# Fitting a minibinder to an ArsR-type helix-turn-helix protein

A tryptophan, the only one in the target, is the landmark of this binding site. It sits on a helix of an HTH ArsR-type domain-containing protein from Actinomycetota, paired here with an 86-residue minibinder. All structures and outcomes are computed rather than measured, with each effect judged by comparing predicted interfaces.

Target sequence: MARPATVTDEPVALSDRELVARVFRTLGEARRLSIVEMLLERGEMSQSDLFRELGIPQSRASEHLQCLVWCGFLEVERRGKRLHYRIADPRTKTLLHLAYQFLRENQAAIGSCRTLDALPD

Starting binder: NNNQIVRFKGLEVTVERLRNLFFTQLDMVIMKVEREQRRRAAERERTLGPEEAERLNRADDRELDRMIAEREREFARFLQRLIEEQ

The predicted pose of the binder on its target:
């Protein structure tokens, strides 16, 4: 079995700081955040439900799901021909909760940050 | 054992993580095959009698079942080999 397209054959040794940054980057992508939020709200969903709700090509949705599964945010269960995704780690909800609390107090500043405007999405 | 740790290409990962990845990749393949089958079913509906169209659609469904079973067996063999190498 091949590793997902998002994982290299020769991983570079990364510091804890770099790994933590990757945790935030994983959830800091709009489609991946939407997937996590939908699953927190609804419990579990199929890939077809997820990609339809996101309005993106299936291949793009699959790449996001592979990333979230590999990083440990999601798990998947097969039910017949259907595969269902759900949150694997309840700390995911805690992370989002804290992020929204931070946002509530800083919304205007975060929305106007020119450094973040320059970053690719 | 889903909590069992195996070494895969220099990484120590749980069997559960590998199984989750396998299923995610399988899901992508199933959805692609089902999309093509729907295209063929629509074409058959326009060009064939209903009994012949239904027969061919059922054959497609059986072929998808066979493909899924083959991939699951391949994953099972891969996983067993990985565990034995520990």
């Amino acid at each position: 079995m091949a590793r997902p397209a998002t994982v290299t054959d020769e991983p570079v040794a990364l510091s804890d700081r770099e790994l933590v940054a990757r945790v935030f980057r994983t959830l800091g992508e709009a489609r991946r955040l939407s997937i996590v939020e939908m699953l927190l709200e609804r419990g579990e969903m199929s890939q077809s439900d997820l990609f339809r709700e996101l309005g993106i090509p299936q291949s793009r949705a699959s790449e996001h799901l592979q990333c979230l599964v590999w990083c440990g945010f999601l798990e998947v269960e097969r039910r017949g021909k259907r595969l269902h995704y759900r949150i694997a780690d309840p700390r995911t909800k805690t992370l989002l909760h804290l992020a929204y609390q931070f946002l509530r107090e800083n919304q205007a500043a975060i929305g106007s940050c020119r450094t973040l405007d320059a970053l690719p999405d | 054992n889903n909590n069992q740790i195996v070494r895969f290409k220099g990484l120590e990962v749980t069997v559960e993580r590998l199984r989750n990845l396998f299923f995610t990749q399988l899901d992508m393949v199933i959805m692609k095959v089902e999309r093509e089958q729907r295209r063929r079913a629509a074409e058959r509906e326009r060009t064939l009698g209903p009994e012949e169209a239904e027969r061919l659609n059922r054959a497609d469904d059986r072929e998808l079942d066979r493909m899924i079973a083959e991939r699951e067996r391949e994953f099972a063999r891969f996983l067993q080999r990985l565990i034995e190498e520990q």

At the start, binder V13, R17 and L21 gather around the tryptophan, target W70. The binder's first helix continues past target L65, Q66 and Y85 toward Q47, F51 and Q58. Its second helix offers acidic side chains to target R78 and K81. Each step alters the binder in the current lead, meaning the best design so far.

## Step 1: Q25N

Q25N leaves predicted binding about the same. In the binder's first helix, the glutamine hydrogen-bonds to the backbone of target A2, while the shorter asparagine bonds to target Q66 instead. The change of partner looks like an even trade, and the starting design remains the current lead.

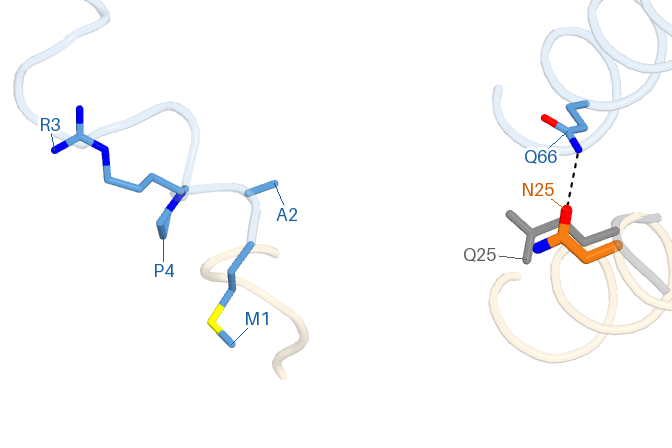
Binder Q25N, with the old side chain in gray, the new one in orange, and target residues including A2 and Q66 in blue. Throughout, dashed lines are the polar contacts of just the one model drawn; the discussion ignores those that don't recur across predictions.

## Step 2: M28S

M28S is predicted to boost binding. The first-helix methionine rests against target S62, whereas serine hydrogen-bonds to it, plausibly a better match for a small polar neighbor. Elsewhere, binder F8, L11 and L18 gain packing against target V7, P11 and W70, respectively, so the benefit may not be wholly local. This becomes the current lead.

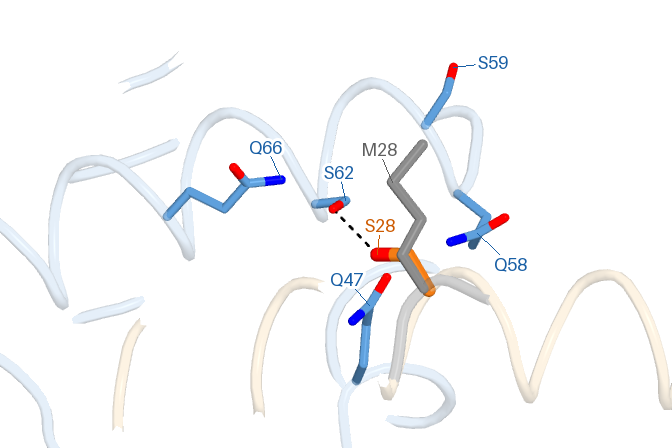
Binder M28S with target Q47, Q58, S62 and Q66.

## Step 3: D61Q

With D61Q, the binder is predicted to bind far more weakly. The aspartate, on the second helix, forms a salt bridge with target K81; with neutral glutamine there, the binder cannot be placed reliably at all. Losing the charge pair is a reasonable explanation, though there is no trustworthy geometry to check it against. The aspartate stays.

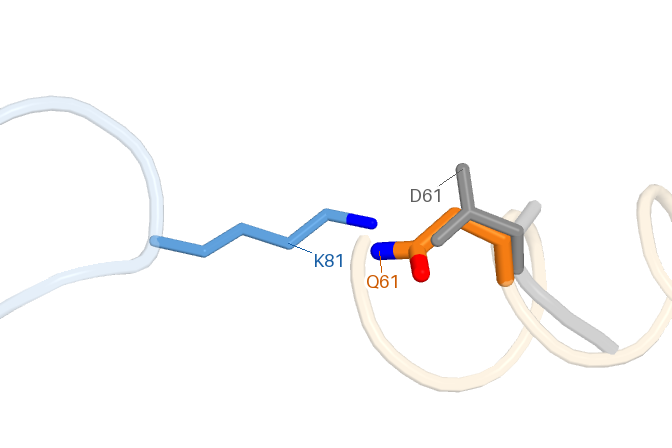
Binder D61Q near target K81, with the variant superimposed on the earlier design's pose.

## Step 4: L21T

L21T is predicted to diminish binding. This first-helix leucine lies against target Q66 and W70, and the shorter threonine reaches only W70. Binder F8, K9 and L11 also lose their respective contacts with target V7, D9 and P11. The leucine's nonpolar bulk probably helps seat this end of the interface, and it is kept.

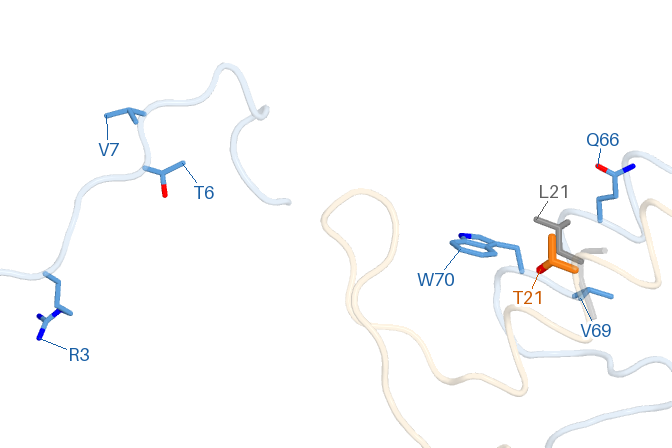
Binder L21T among target V7, Q66, V69 and W70.

## Step 5: E16D

Predicted binding is essentially unchanged by E16D. The glutamate, in the first helix, sits close to another negative charge, target E75, and so does the aspartate. Shortening the side chain presumably leaves any repulsion in place. The current lead keeps its glutamate.

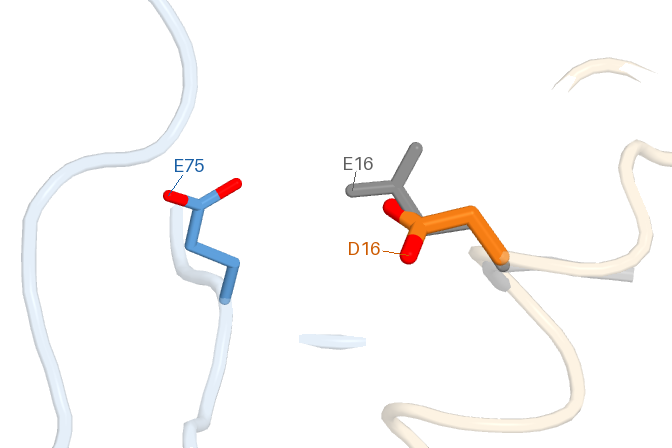
Binder E16D beside target E75.

## Step 6: K9L

The K9L variant is predicted to bind about as well as the current lead. From a binder loop, lysine touches target V7 and forms a salt bridge with D9; leucine lies against target R3 and V7. Binder F8 loses contact with target V7, as does binder I68 with target K81. The new packing may offset these losses, or they may matter little. The substitution is not adopted.

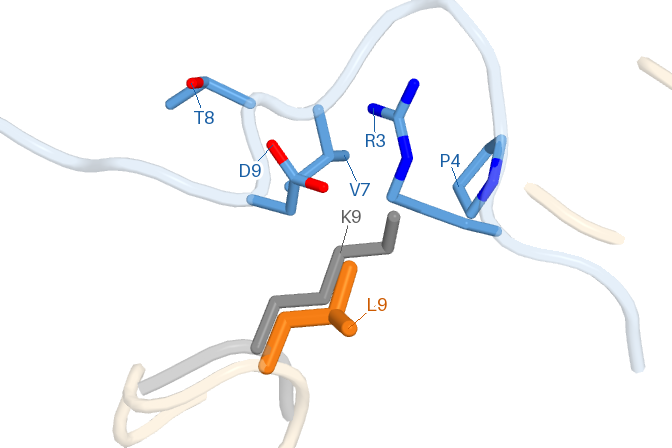
Binder K9L with target R3, V7 and D9.

## Step 7: L11K

L11K is predicted to make the binder bind more weakly. Leucine, on the second strand, nestles against target P11, while lysine finds no lasting partner. Binder F8, K9 and I68 also lose their respective contacts with target V7, D9 and K81. Those same losses are tolerated in step 6, which points to the nonpolar contact with the proline as the likelier cause. Leucine stays.

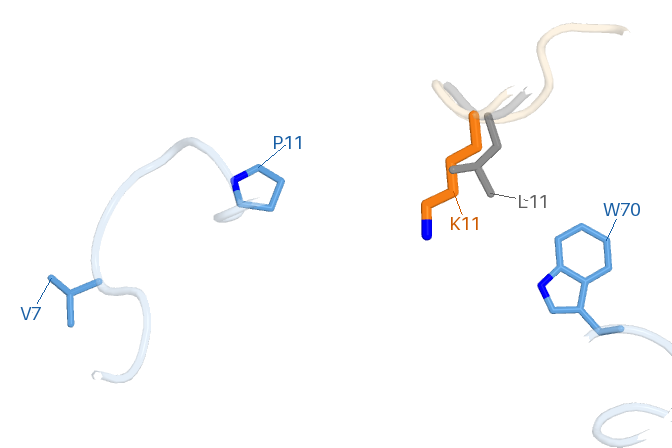
Binder L11K with target V7, P11 and W70.

## Step 8: T24V

With T24V, the binder is predicted to bind more tightly. The first-helix threonine sits against target L65, Q66 and Y85; valine keeps these neighbors and adds V69. The two side chains have nearly the same shape, so replacing a hydroxyl with a methyl probably suits this largely nonpolar patch. Although binder N20 loses its packing against target V76, the variant becomes the current lead, carrying M28S/T24V.

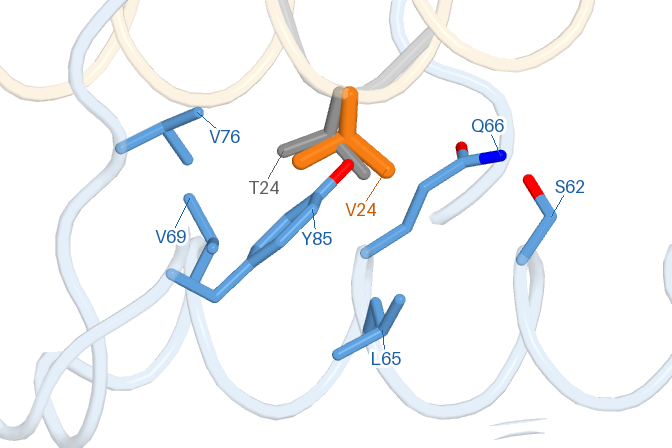
Binder T24V among target L65, Q66, V69 and Y85.

## Step 9: M31S

M31S is predicted to diminish binding. Farther along the first helix, methionine spreads across target Q47, S48, F51 and Q58, whereas serine only grazes Q47 and Q58. Binder D27 gains packing against target Q47, apparently too little to compensate. Unlike binder position 28, this one seems to need a side chain with reach, and the serine is dropped.

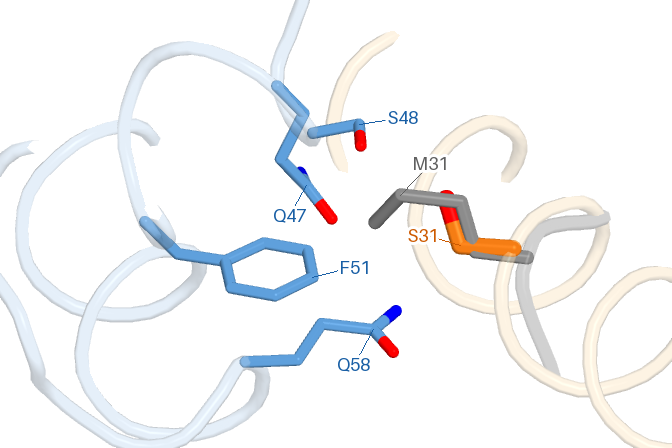
Binder M31S with target Q47, S48, F51 and Q58.

## Step 10: I30V

I30V makes no appreciable difference to predicted binding. The first-helix isoleucine brushes target K81 and L83, and valine brushes only K81. Nearby contacts reshuffle: binder D27 gains a hydrogen bond to the target L83 backbone, and binder S28 to target Q47. Binder N20 trades packing against target V69 and E75 for V76, and binder E16 is no longer close to target E75. With no net gain, the current lead stands.

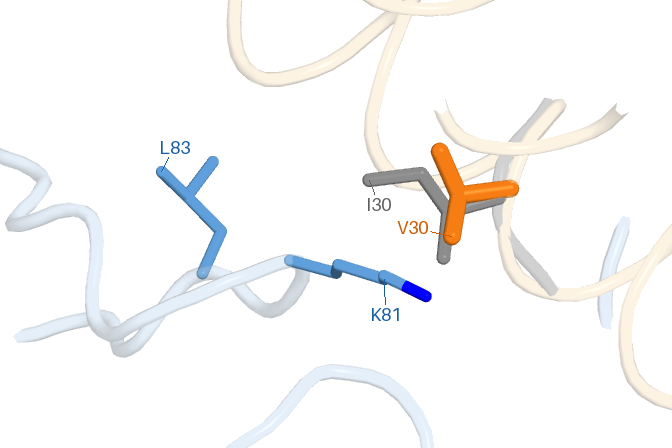
Binder I30V near target K81 and L83.

## Step 11: R35F

R35F is predicted to be neutral for binding. In the current lead, this first-helix arginine makes only glancing contact with target Q58, and phenylalanine has no consistent contact with the target. There seems to be little to lose here and nothing for the ring to settle on. Arginine is retained.

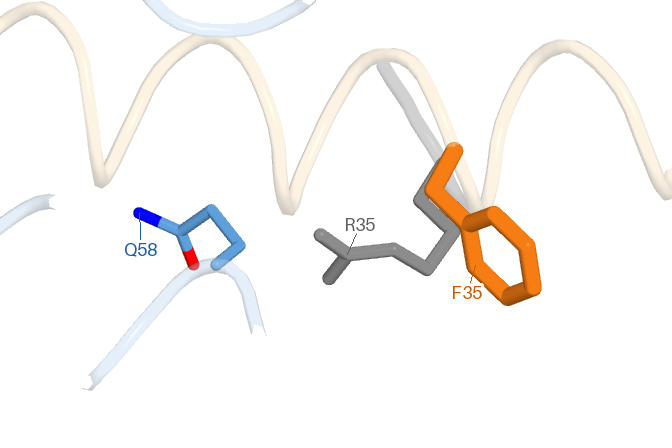
Binder R35F near target Q58.

## Step 12: I68L

Predicted binding holds steady with I68L. On the second helix, isoleucine and leucine alike just skim target R78 and K81. The swap preserves size and hydrophobicity, and so light a contact is probably insensitive to where the side chain branches. The current lead is unchanged.

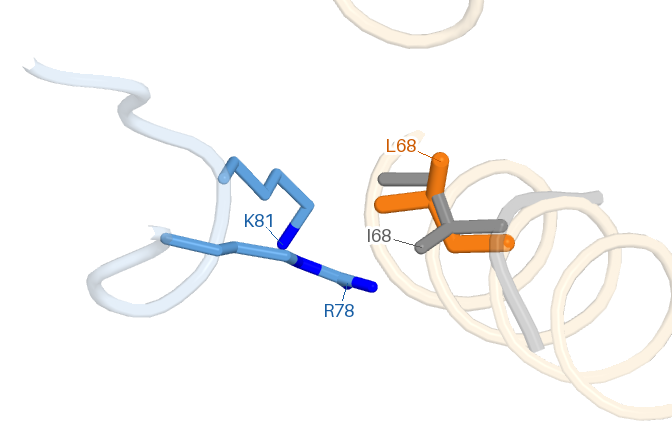
Binder I68L with target R78 and K81.

## Step 13: I68D

I68D is predicted to diminish binding sharply. Isoleucine's light contact with target R78 and K81 gives way to a complex with no dependable arrangement. An acid might seem suited to those basic neighbors, and the contacts do not explain the result. Perhaps aspartate, a poor helix former, disturbs the binder's own structure where leucine does not. Isoleucine stays.

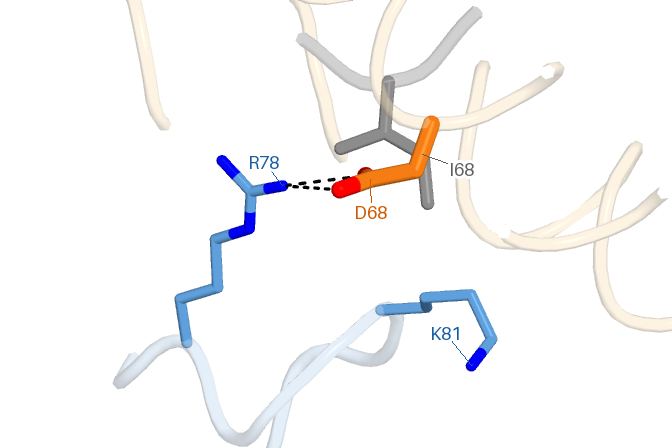
Binder I68D near target R78 and K81, with the variant superimposed on the earlier design's pose.

## Step 14: K9L

K9L, now on the M28S/T24V background, again leaves predicted binding about level. The loop residue keeps its contact with target V7 but gives up the salt bridge to D9, while binder L21 and F75 gain packing against target M1. This charge pair appears dispensable in both backgrounds, but removing it brings no advantage, so lysine remains.

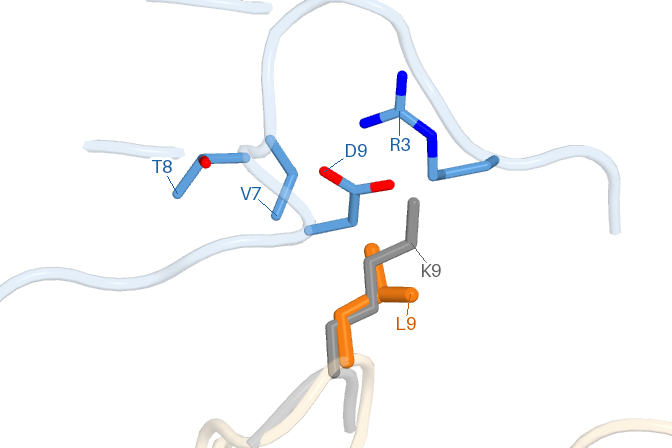
Binder K9L alongside target R3, V7, T8 and D9.

## Step 15: V24Q

The V24Q variant is predicted to bind more weakly. Valine fits against target L65, Q66, V69 and Y85. Glutamine still touches Q66 and V69, and hydrogen-bonds to Y85 and the L65 backbone, but the binder shifts. Binder L18 leaves target W70, and binder N20 loses its contact with target E75 and its hydrogen bond to the V76 backbone.

New contacts from binder N20, Q25 and F75 to target V76, A2 and M1, respectively, seem insufficient to compensate. The longer, polar side chain probably makes its hydrogen bonds at the expense of the helix's overall fit. Valine is kept.

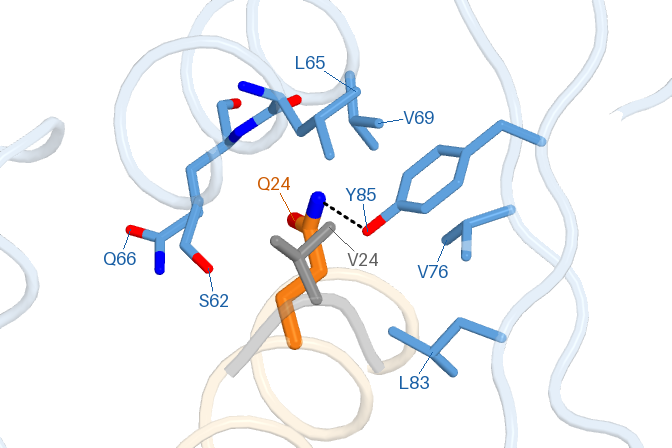
Binder V24Q among target L65, Q66, V69, V76 and Y85.

## Step 16: M31Y

M31Y is predicted to boost binding. Where methionine touches target Q47, S48, F51 and Q58, tyrosine concentrates on F51 and Q58. Binder D27 also exchanges its hydrogen bond to target Q47 for packing. Taken with the serine result, this suggests that the position rewards bulk, with an aromatic ring especially well suited to the target's phenylalanine. The current lead now carries M28S/T24V/M31Y.

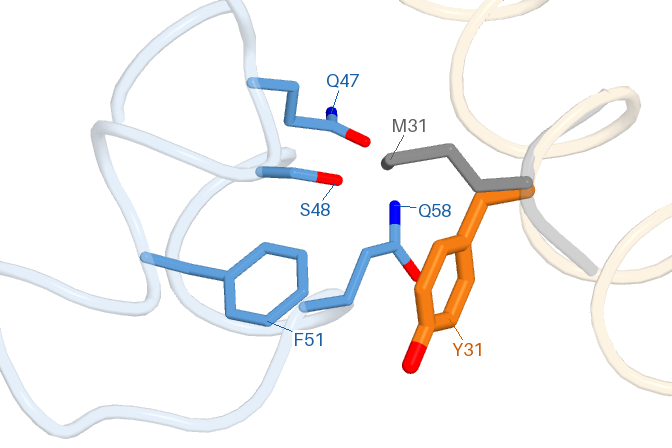
Binder M31Y with target Q47, S48, F51 and Q58.

## Step 17: R17L

R17L is predicted to diminish binding. The first-helix arginine both lies against target W70 and hydrogen-bonds to its backbone. Leucine touches target V69 and W70 but cannot make that bond. Binder L11 and L21 gain packing against target W70 and V69, respectively, while binder F8 and K9 let go of target V7, and K9 of target D9. Extra nonpolar contact apparently cannot replace arginine's dual role, and the substitution is set aside.

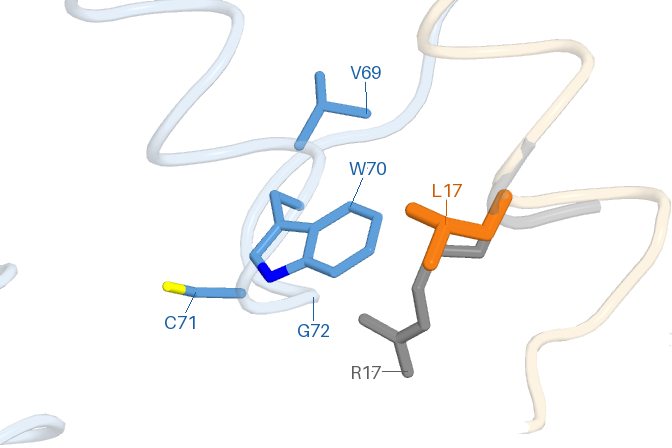
Binder R17L with target V69, W70, C71 and G72.

## The final design

The best design overall carries M28S/T24V/M31Y, all on the first helix, and is predicted to bind far more tightly than the starting binder, with a confidently modelled interface.

Final binder: NNNQIVRFKGLEVTVERLRNLFFVQLDSVIYKVEREQRRRAAERERTLGPEEAERLNRADDRELDRMIAEREREFARFLQRLIEEQ

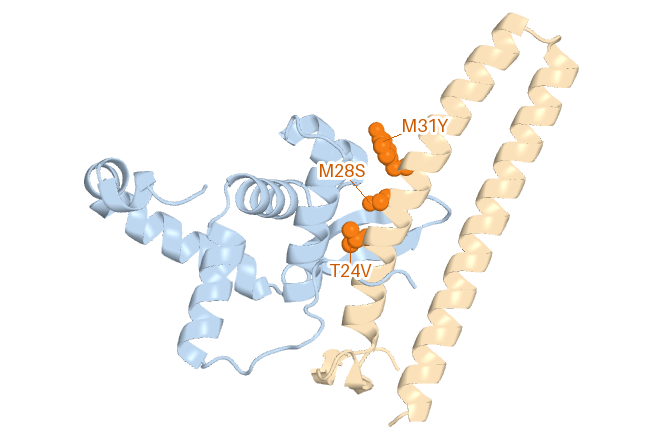
The whole final complex, with the target in pale blue, the binder in pale orange, and the M28S/T24V/M31Y side chains as orange spheres.

## What this target wants from a binder

The predictions favor a helix whose side chains follow the target's changing chemistry turn by turn. Binder position 24 does best with compact, nonpolar valine against target L65, Q66, V69 and Y85. Position 28 suits a small hydrogen-bonding residue, with serine bonding to target Q58 and S62 in the final model. Position 31 calls for bulk, preferably aromatic, against target F51 and Q58.

Around target W70, the models favor arginine at binder position 17 and leucine at 21, supported by leucine at 11. On the second helix, they favor a negative charge at position 61, facing target K81, and a hydrophobic residue at 68. Binder F23, against target V76, R78 and L83, and binder D27, bonded to target Y85, also line the interface, though neither is tested by substitution.

The substitutions tried at binder positions 9, 16, 25, 30 and 35 make little predicted difference. The changes to avoid, on these predictions, are neutralizing position 61 or putting an acid at 68, followed by shrinking 21 or 31, placing lysine at 11, putting a long polar side chain at 24, and giving up the hydrogen bond at 17.